The starting design was a 125-residue nanobody directed at the CARD domain of a putative inhibitor of apoptosis from pig (Sus scrofa).

Target: EPPNDLSLIRKNRMALFQHLTCVLPILDSLLIARVISEQEHDVIKQKTQTSLQARELIDIILVKGNYAATIFKNSLQEIDPMLYKHLFVQQ

Starting design: QVQLVESGGGSVQAGGSLRLSCAASGSTFIVLAMGWFRQAPGKEREGVAALWMNSKEAYYADSVKGRFTVSLDNAKNTVYLQMNSLKPEDTALYYCAALVRYLGGSSRHKIQLYWGQGTQVTVSA

Backbone model:
Amino acid sequence: EPPNDLSLIRKNRMALFQHLTCVLPILDSLLIARVISEQEHDVIKQKTQTSLQARELIDIILVKGNYAATIFKNSLQEIDPMLYKHLFVQQ
Amino acid sequence: QVQLVESGGGSVQAGGSLRLSCAASGSTFIVLAMGWFRQAPGKEREGVAALWMNSKEAYYADSVKGRFTVSLDNAKNTVYLQMNSLKPEDTALYYCAALVRYLGGSSRHKIQLYWGQGTQVTVSA
């Protein structure tokens, strides 16, 4: 059985902290897909550094479970396909 | 600049149906996802349904699952929300939202979320 999307994100947590730069578009996609509320979106958006935004975003995904992980993975594929390919295809 | 135009709102009795549409127009862009949100008076706006354009995957709020269906007309850049078995609790201002990538740039940061003006849906008992 292939690993589920949550486990894939957990495995790549540190790489995501280091390399995820398109955080705001990802947040927007999670909002439209109903993974996060507007309040959660705003809290993350208010952080002053992209690295802090990425850290909070990824940790929220890990808490919310596999549905959130699937939406995040699909969003990353659309929004930052090079990072998606590096982390989830070429590994 | 992208413009979103909602239509199809109106008044209906409980148990009835309505079909909303949202057309995206503007220059040189690709729509990545489109979604529907609603806001009842005195409440926070909530997501209702969403559709990813490339994968065609659809997602629904639990409160509307089985009653609402989101669909796409690729030729018109138009998403629809078919609302069946409407309840008074569905009364709200319904907004279309679109996640858009601008063409002509190579930057991954050129993705933005756009909102429509909203269309009113009123369901009477």

The nanobody lay against a mostly helical surface. Its Ala33, Phe37, Ala50 and Leu113 surrounded target Ile32, CDR2 reached toward target Ile71 and Glu78, and CDR3 touched target Pro25, Ser29 and Ile79. Framework Arg45 formed a salt bridge with target Glu38. Numbering is sequential along each chain, and all mutations were in the nanobody. Structures and binding effects alike were computed and would need to be confirmed by experiment.

## Round 1

Gly35Lys, Arg108His and Leu113Ile were applied to the starting design, the first incumbent. Gly35 in CDR1 grazed target Ile32; in CDR3, Arg108 had no stable partner and Leu113 rested on target Asp28 and Ile32. The set was predicted to diminish binding greatly and was discarded. No reliable pose emerged, possibly because a long, charged lysine fitted poorly beside the hydrophobic Ile32.

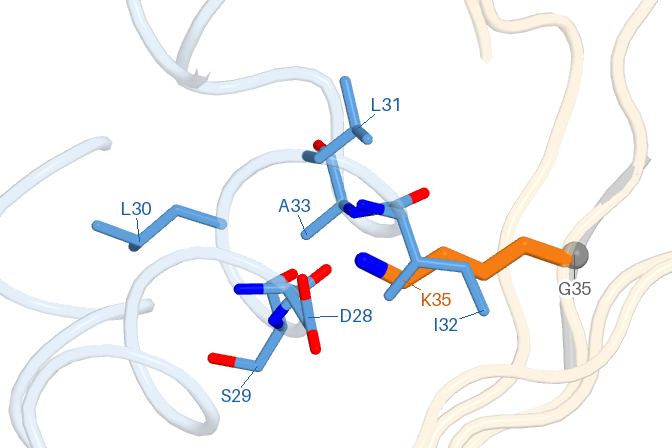
Gly35Lys overlaid on the earlier pose near target Leu31 and Ile32, with the old side chain gray, the new one orange and target residues blue. In every panel, a dashed line is a polar contact in that particular model; some don't hold up in repeat predictions, and the text doesn't count them.

## Round 2

Ala50Ser, Ala98Pro and Arg108Leu came next. Ala50 in CDR2 lay against target Ile32, Ala98 in CDR3 only brushed it, and Arg108 lacked a steady contact. A large predicted loss left the incumbent in place. The complex could not be modelled with confidence; serine may have weakened a nonpolar contact, or proline may have distorted the base of CDR3.

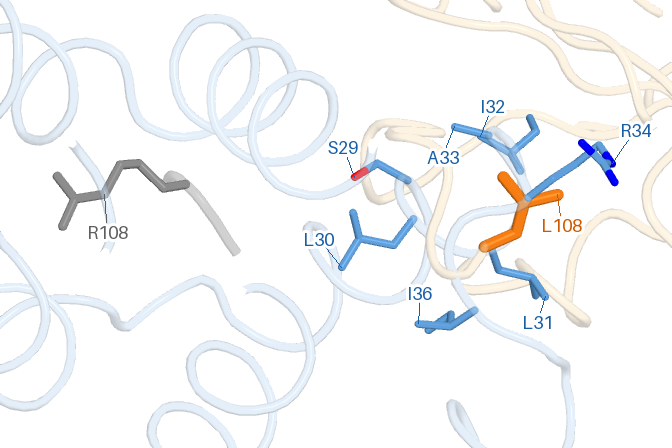
Arg108Leu overlaid on the earlier pose, with target Ile32, Ala33 and Arg34.

## Round 3

Tyr59Trp was combined with Ala97Val and Arg101Pro. Tyr59 in CDR2 met target Tyr67 and Ile71; in CDR3, Ala97 skimmed target Ile32 and Arg101 hydrogen-bonded to the backbone of target Glu78. The variant was predicted to diminish binding sharply and was dropped. Its placement was uncertain. Proline could not supply arginine's hydrogen bond, although the added bulk at 59 or 97 may also have mattered.

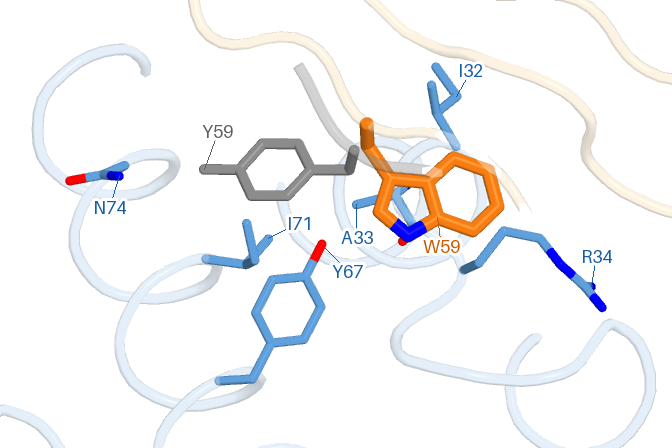
Tyr59Trp with target Tyr67, Ile71 and Asn74.

## Round 4

Leu99Pro and Arg108Tyr altered CDR3, where Leu99 touched target Ser29 and Arg108 had no lasting contact. The result was a predicted loss, and the starting design was retained. Pro99 met target Ile32 instead of Ser29, while Tyr108 found no partner. The short, rigid proline probably covered this surface less well than leucine.

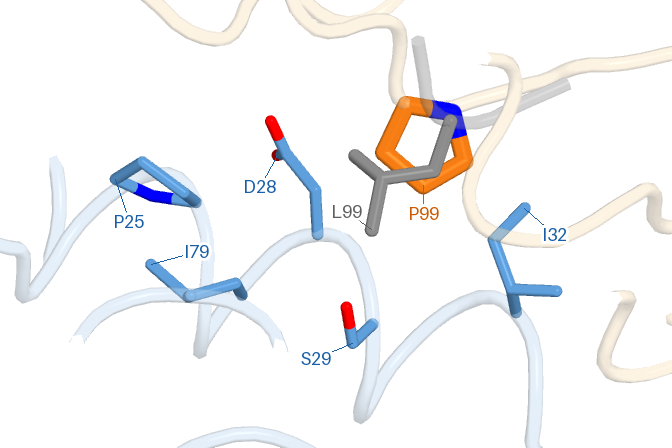
Leu99Pro with target Ser29 and Ile32.

## Round 5

Met53His and Asn54Arg changed adjacent CDR2 residues. Met53 had no steady contact, and Asn54 hydrogen-bonded to target Glu78. The pair was predicted to boost binding and became the incumbent. Arg54 lay along Glu78 and formed a salt bridge with it, His53 remained unengaged, and nanobody Tyr59 picked up target Ala33. Charge pairing was a plausible cause, though it was not isolated.

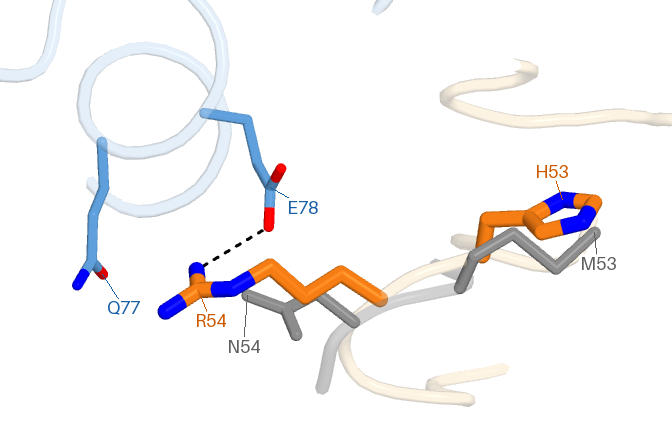
Asn54Arg and Met53His with target Gln77 and Glu78.

## Round 6

Arg54Leu and Leu113Phe replaced the salt-bridge partner of target Glu78 and the leucine on target Asp28 and Ile32. They gave a predicted loss and were not kept. Leu54 still touched Glu78, Phe113 kept both of leucine's partners, and nanobody Arg101 gained a hydrogen bond to the backbone of target Ile79. The missing salt bridge or the larger ring at 113 could have been responsible.

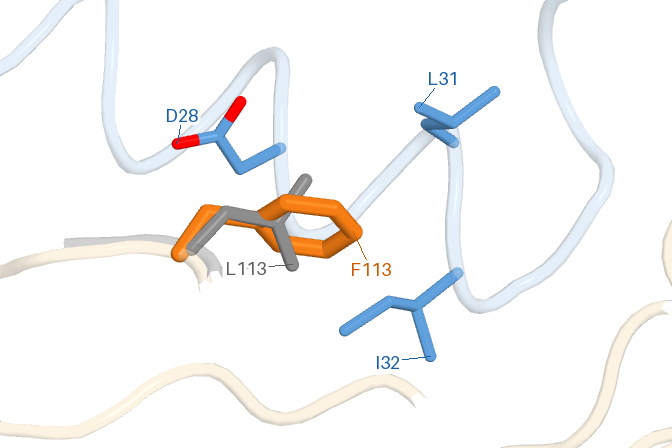
Leu113Phe with target Asp28, Leu31 and Ile32.

## Round 7

Arg101Tyr and Leu113Ala changed the residues that bonded to the backbone of target Glu78 and covered target Asp28 and Ile32, respectively. A large loss was predicted, so the incumbent stood. No dependable pose was found. Alanine was probably too short to cover Ile32, and tyrosine may not have reproduced arginine's hydrogen bond.

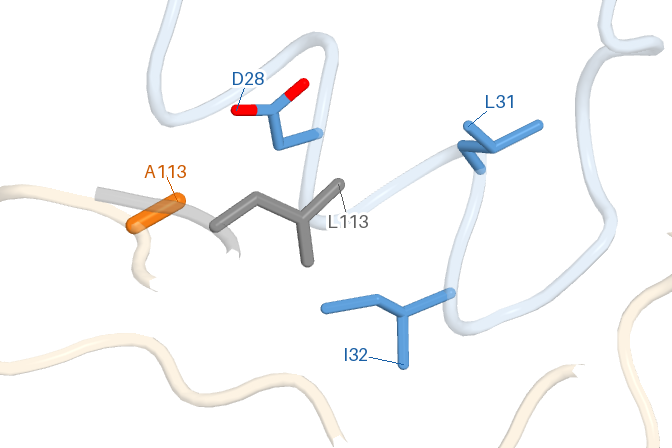
Leu113Ala with target Asp28, Leu31 and Ile32.

## Round 8

Arg54Asn restored the original residue in place of the arginine paired with target Glu78, and Arg101Tyr replaced the one bonded to that glutamate's backbone. This combination was predicted to diminish binding greatly and was rejected. The nanobody had no well-defined placement. Because the starting design had docked with Asn54, suspicion fell mainly on Arg101Tyr.

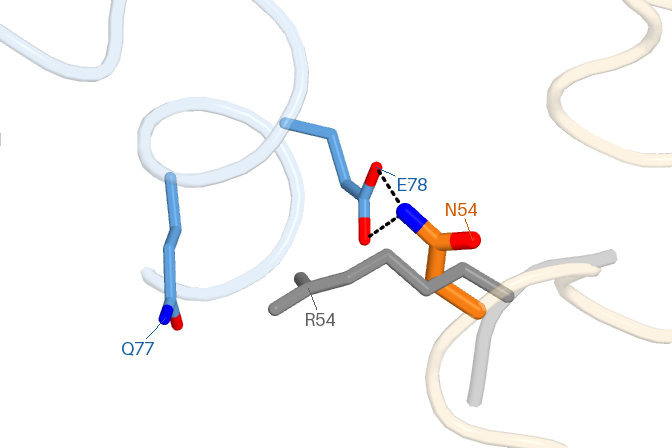
Arg54Asn with target Gln77 and Glu78.

## Round 9

Ala50Ile and Trp52Phe were made in CDR2, where Ala50 touched target Ile32 and Trp52 spanned target Ser29, Ser75 and Glu78. A predicted gain made this the incumbent. Ile50 reached target Ile32 and Ala33, and Phe52 settled against target Ile71, Asn74, Ser75 and Glu78. Nanobody Arg54 gave up its salt bridge and moved onto target Pro81, while the backbones of His53 and Arg54 hydrogen-bonded to Glu78. Nanobody Tyr59 lost target Ala33. The smaller ring may have let the loop sit closer while isoleucine filled nonpolar space.

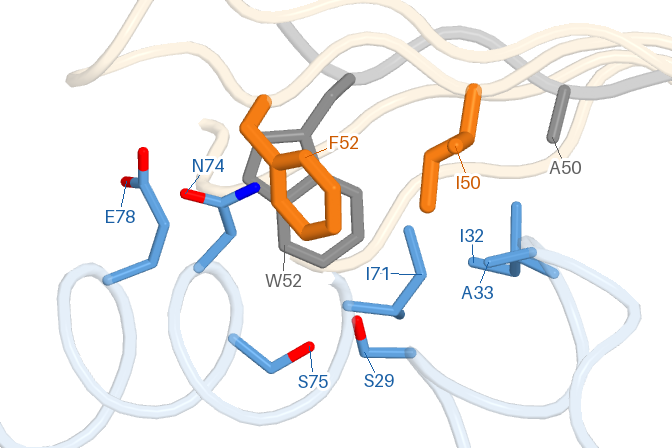
Trp52Phe and Ala50Ile with target Ile32, Ala33, Ile71, Asn74, Ser75 and Glu78.

## Round 10

Leu32Phe in CDR1 was paired with His53Asp. Leu32 lightly touched target Glu78 and Ile79, and the His53 backbone bonded to Glu78. The pair was predicted to diminish binding and was set aside. Phe32 pressed against both target residues, and Asp53 kept the backbone bond but put a negative charge beside Glu78. Despite new contacts elsewhere, nanobody Ser55 lost its backbone bond to Glu78, Arg54 left target Pro81 and Leu99 left Ile79. Repulsion or crowding could explain the shift.

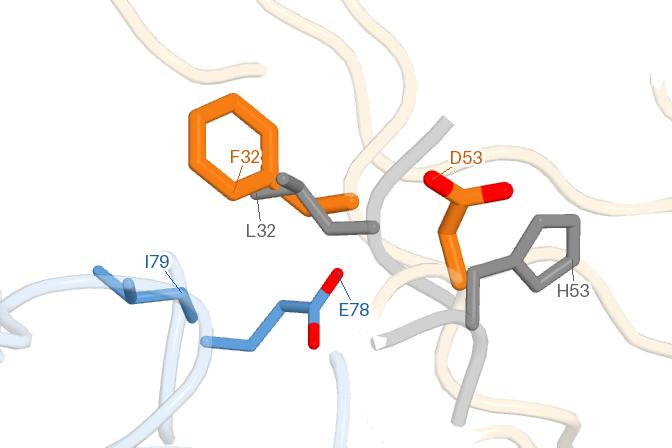
Leu32Phe and His53Asp with target Glu78 and Ile79.

## Round 11

Leu32Tyr and Phe52Trp enlarged the residue grazing target Glu78 and Ile79 and the ring on target Ile71, Asn74, Ser75 and Glu78. The outcome was a large predicted loss, and the incumbent was unchanged. No credible pose was obtained. Tryptophan had fitted earlier alongside Ala50, so it may have been too large with Ile50 present, or Tyr32 may have crowded the site.

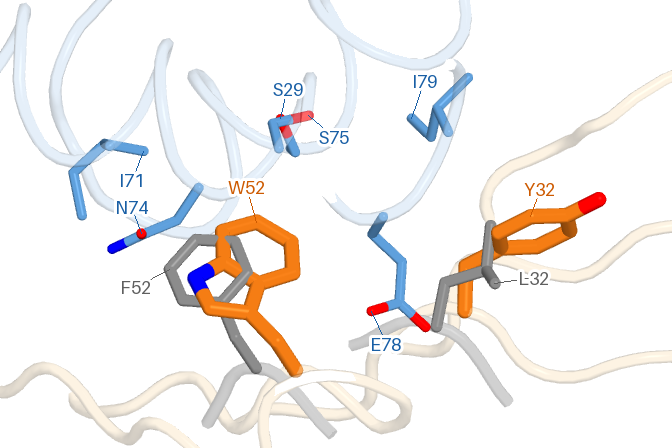
Phe52Trp and Leu32Tyr with target Ile71, Asn74, Ser75, Glu78 and Ile79.

## Round 12

Leu113Val alone shortened the side chain lying on target Asp28 and Ile32. It was predicted to diminish binding, and leucine was kept. Val113 still touched Asp28 but no longer reached Ile32, suggesting that leucine's length was needed for this hydrophobic contact.

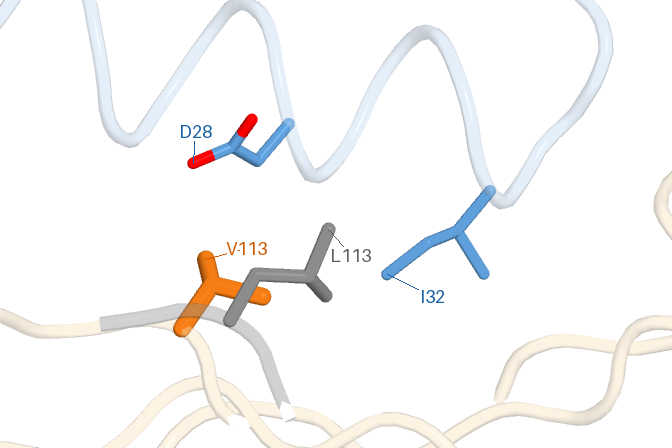
Leu113Val with target Asp28 and Ile32.

## Round 13

Val31Ile and Ala33Val in CDR1 accompanied Ser55Ala in CDR2. Neither CDR1 residue had a steady contact in the incumbent, and the Ser55 backbone bonded to target Glu78. The set was predicted to boost binding and was carried forward. Val33 reached target Ile32 and Glu78, Ala55 kept the backbone bond and added target Asn74, and Ile31 remained unengaged. Closer packing at 33, 55 or both probably contributed.

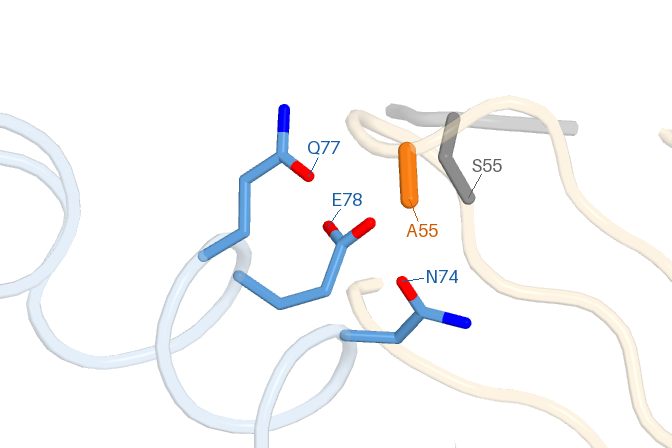
Ser55Ala with target Asn74, Gln77 and Glu78.

## Round 14

Gly35Ala added a methyl group where glycine had only grazed target Ile32. The mutation produced a predicted gain and joined the incumbent. Ala35 now sat against Ile32, as did framework Trp115. The methyl group appeared to fill a small nonpolar gap, one that the lysine in round 1 may have overfilled.

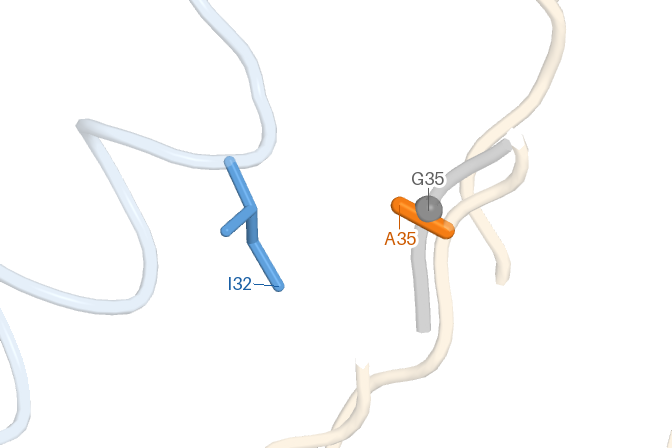
Gly35Ala with target Ile32.

## Round 15

His53Lys changed a residue whose backbone bonded to target Glu78. Predicted binding was essentially unchanged, and histidine stayed. Lys53 kept the same bond and formed no salt bridge, consistent with a position that acted mainly through its backbone.

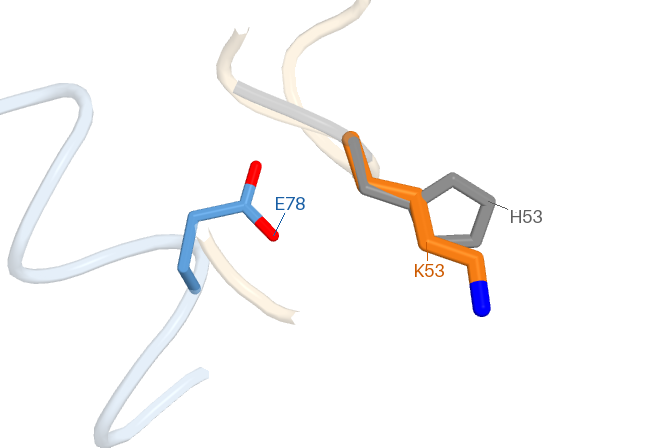
His53Lys with target Glu78.

## Round 16

Arg54Lys and Leu99Phe were tested together. Arg54 lay on target Gln77 and Pro81, with a backbone bond to target Glu78, and Leu99 touched target Ser29 and Ile79. A large predicted loss ruled the pair out. Lys54 kept Gln77 and the bond but exchanged Pro81 for Glu78, and Phe99 moved to target Pro25 and Asp28. Nanobody Val33, Phe37 and Leu113 lost target Ile32, Arg34 and Asp28, respectively, suggesting that the bulky ring at 99 had displaced the interface.

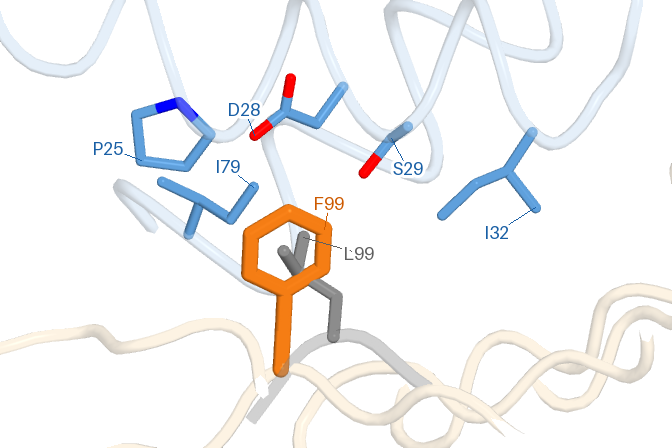
Leu99Phe with target Pro25, Asp28, Ser29 and Ile79.

## Round 17

Phe52Gly, Tyr59Trp and Ile111Leu were combined. Phe52 covered target Ile71, Asn74, Ser75 and Glu78; Tyr59 touched target Tyr67 and Ile71 and hydrogen-bonded to Asn74; Ile111 in CDR3 met target Pro25 and Ile79. The set was predicted to diminish binding greatly and was not adopted. No trustworthy pose remained. Removing the ring at 52 probably left a cavity, though the other mutations may have contributed.

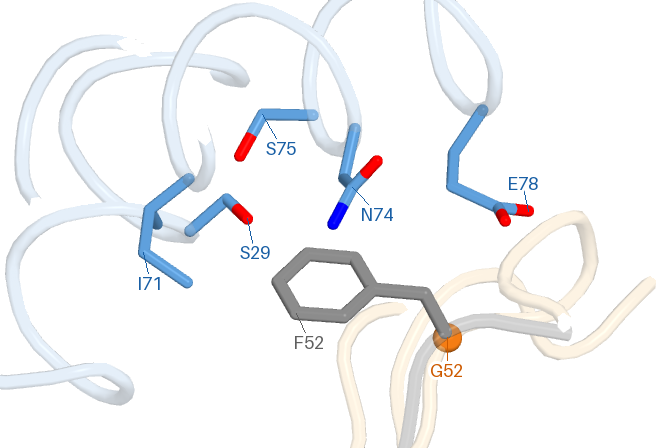
Phe52Gly overlaid on the earlier pose, with target Ile71, Asn74, Ser75 and Glu78.

## The best design and the target's preferences

The best design was the round 14 incumbent, carrying Val31Ile, Ala33Val, Gly35Ala, Ala50Ile, Trp52Phe, Met53His, Asn54Arg and Ser55Ala. It showed a large predicted gain over the start, with a confidently modelled interface.

Final design: QVQLVESGGGSVQAGGSLRLSCAASGSTFIILVMAWFRQAPGKEREGVAILFHRAKEAYYADSVKGRFTVSLDNAKNTVYLQMNSLKPEDTALYYCAALVRYLGGSSRHKIQLYWGQGTQVTVSA

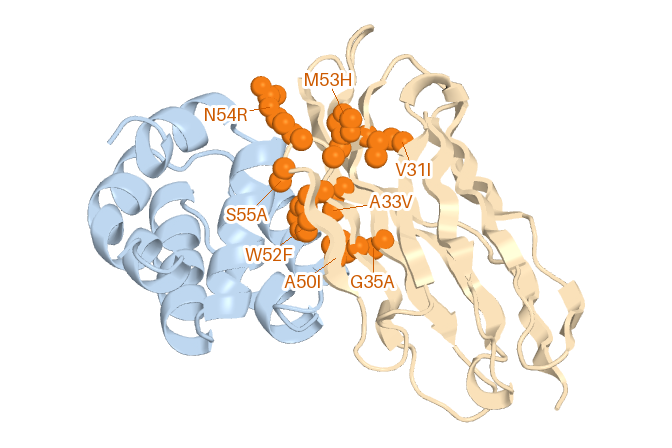
The final complex, with the target pale blue, the nanobody pale orange and side chains that differ from the start as orange spheres.

The predictions favored a close-fitting nonpolar pocket around target Ile32, built from nanobody Val33, Ala35, Phe37, Ile50, Leu113 and Trp115. Single mutations supported alanine over glycine at 35 and leucine over valine at 113; the remaining preferences rested on combined mutations or modelled contacts.

Along target Tyr67, Ile71, Asn74 and Ser75, the models favored aromatic side chains, with phenylalanine at 52 and tyrosine at 59. Target Glu78 was held by the backbone of nanobody residues 53 to 55, with either histidine or lysine tolerated at 53 and Arg54 resting on target Gln77 and Pro81. Target Ile79 was served by nanobody Leu99, Ile111 and a hydrogen bond from Arg101 to its backbone, while framework Arg45 paired with target Glu38.

The predictions argued against shortening Leu113 and, less directly, against lysine at 35, aromatic rings at 32, an acidic residue at 53, proline or phenylalanine at 99, and removing the ring at 52 or the arginine at 101.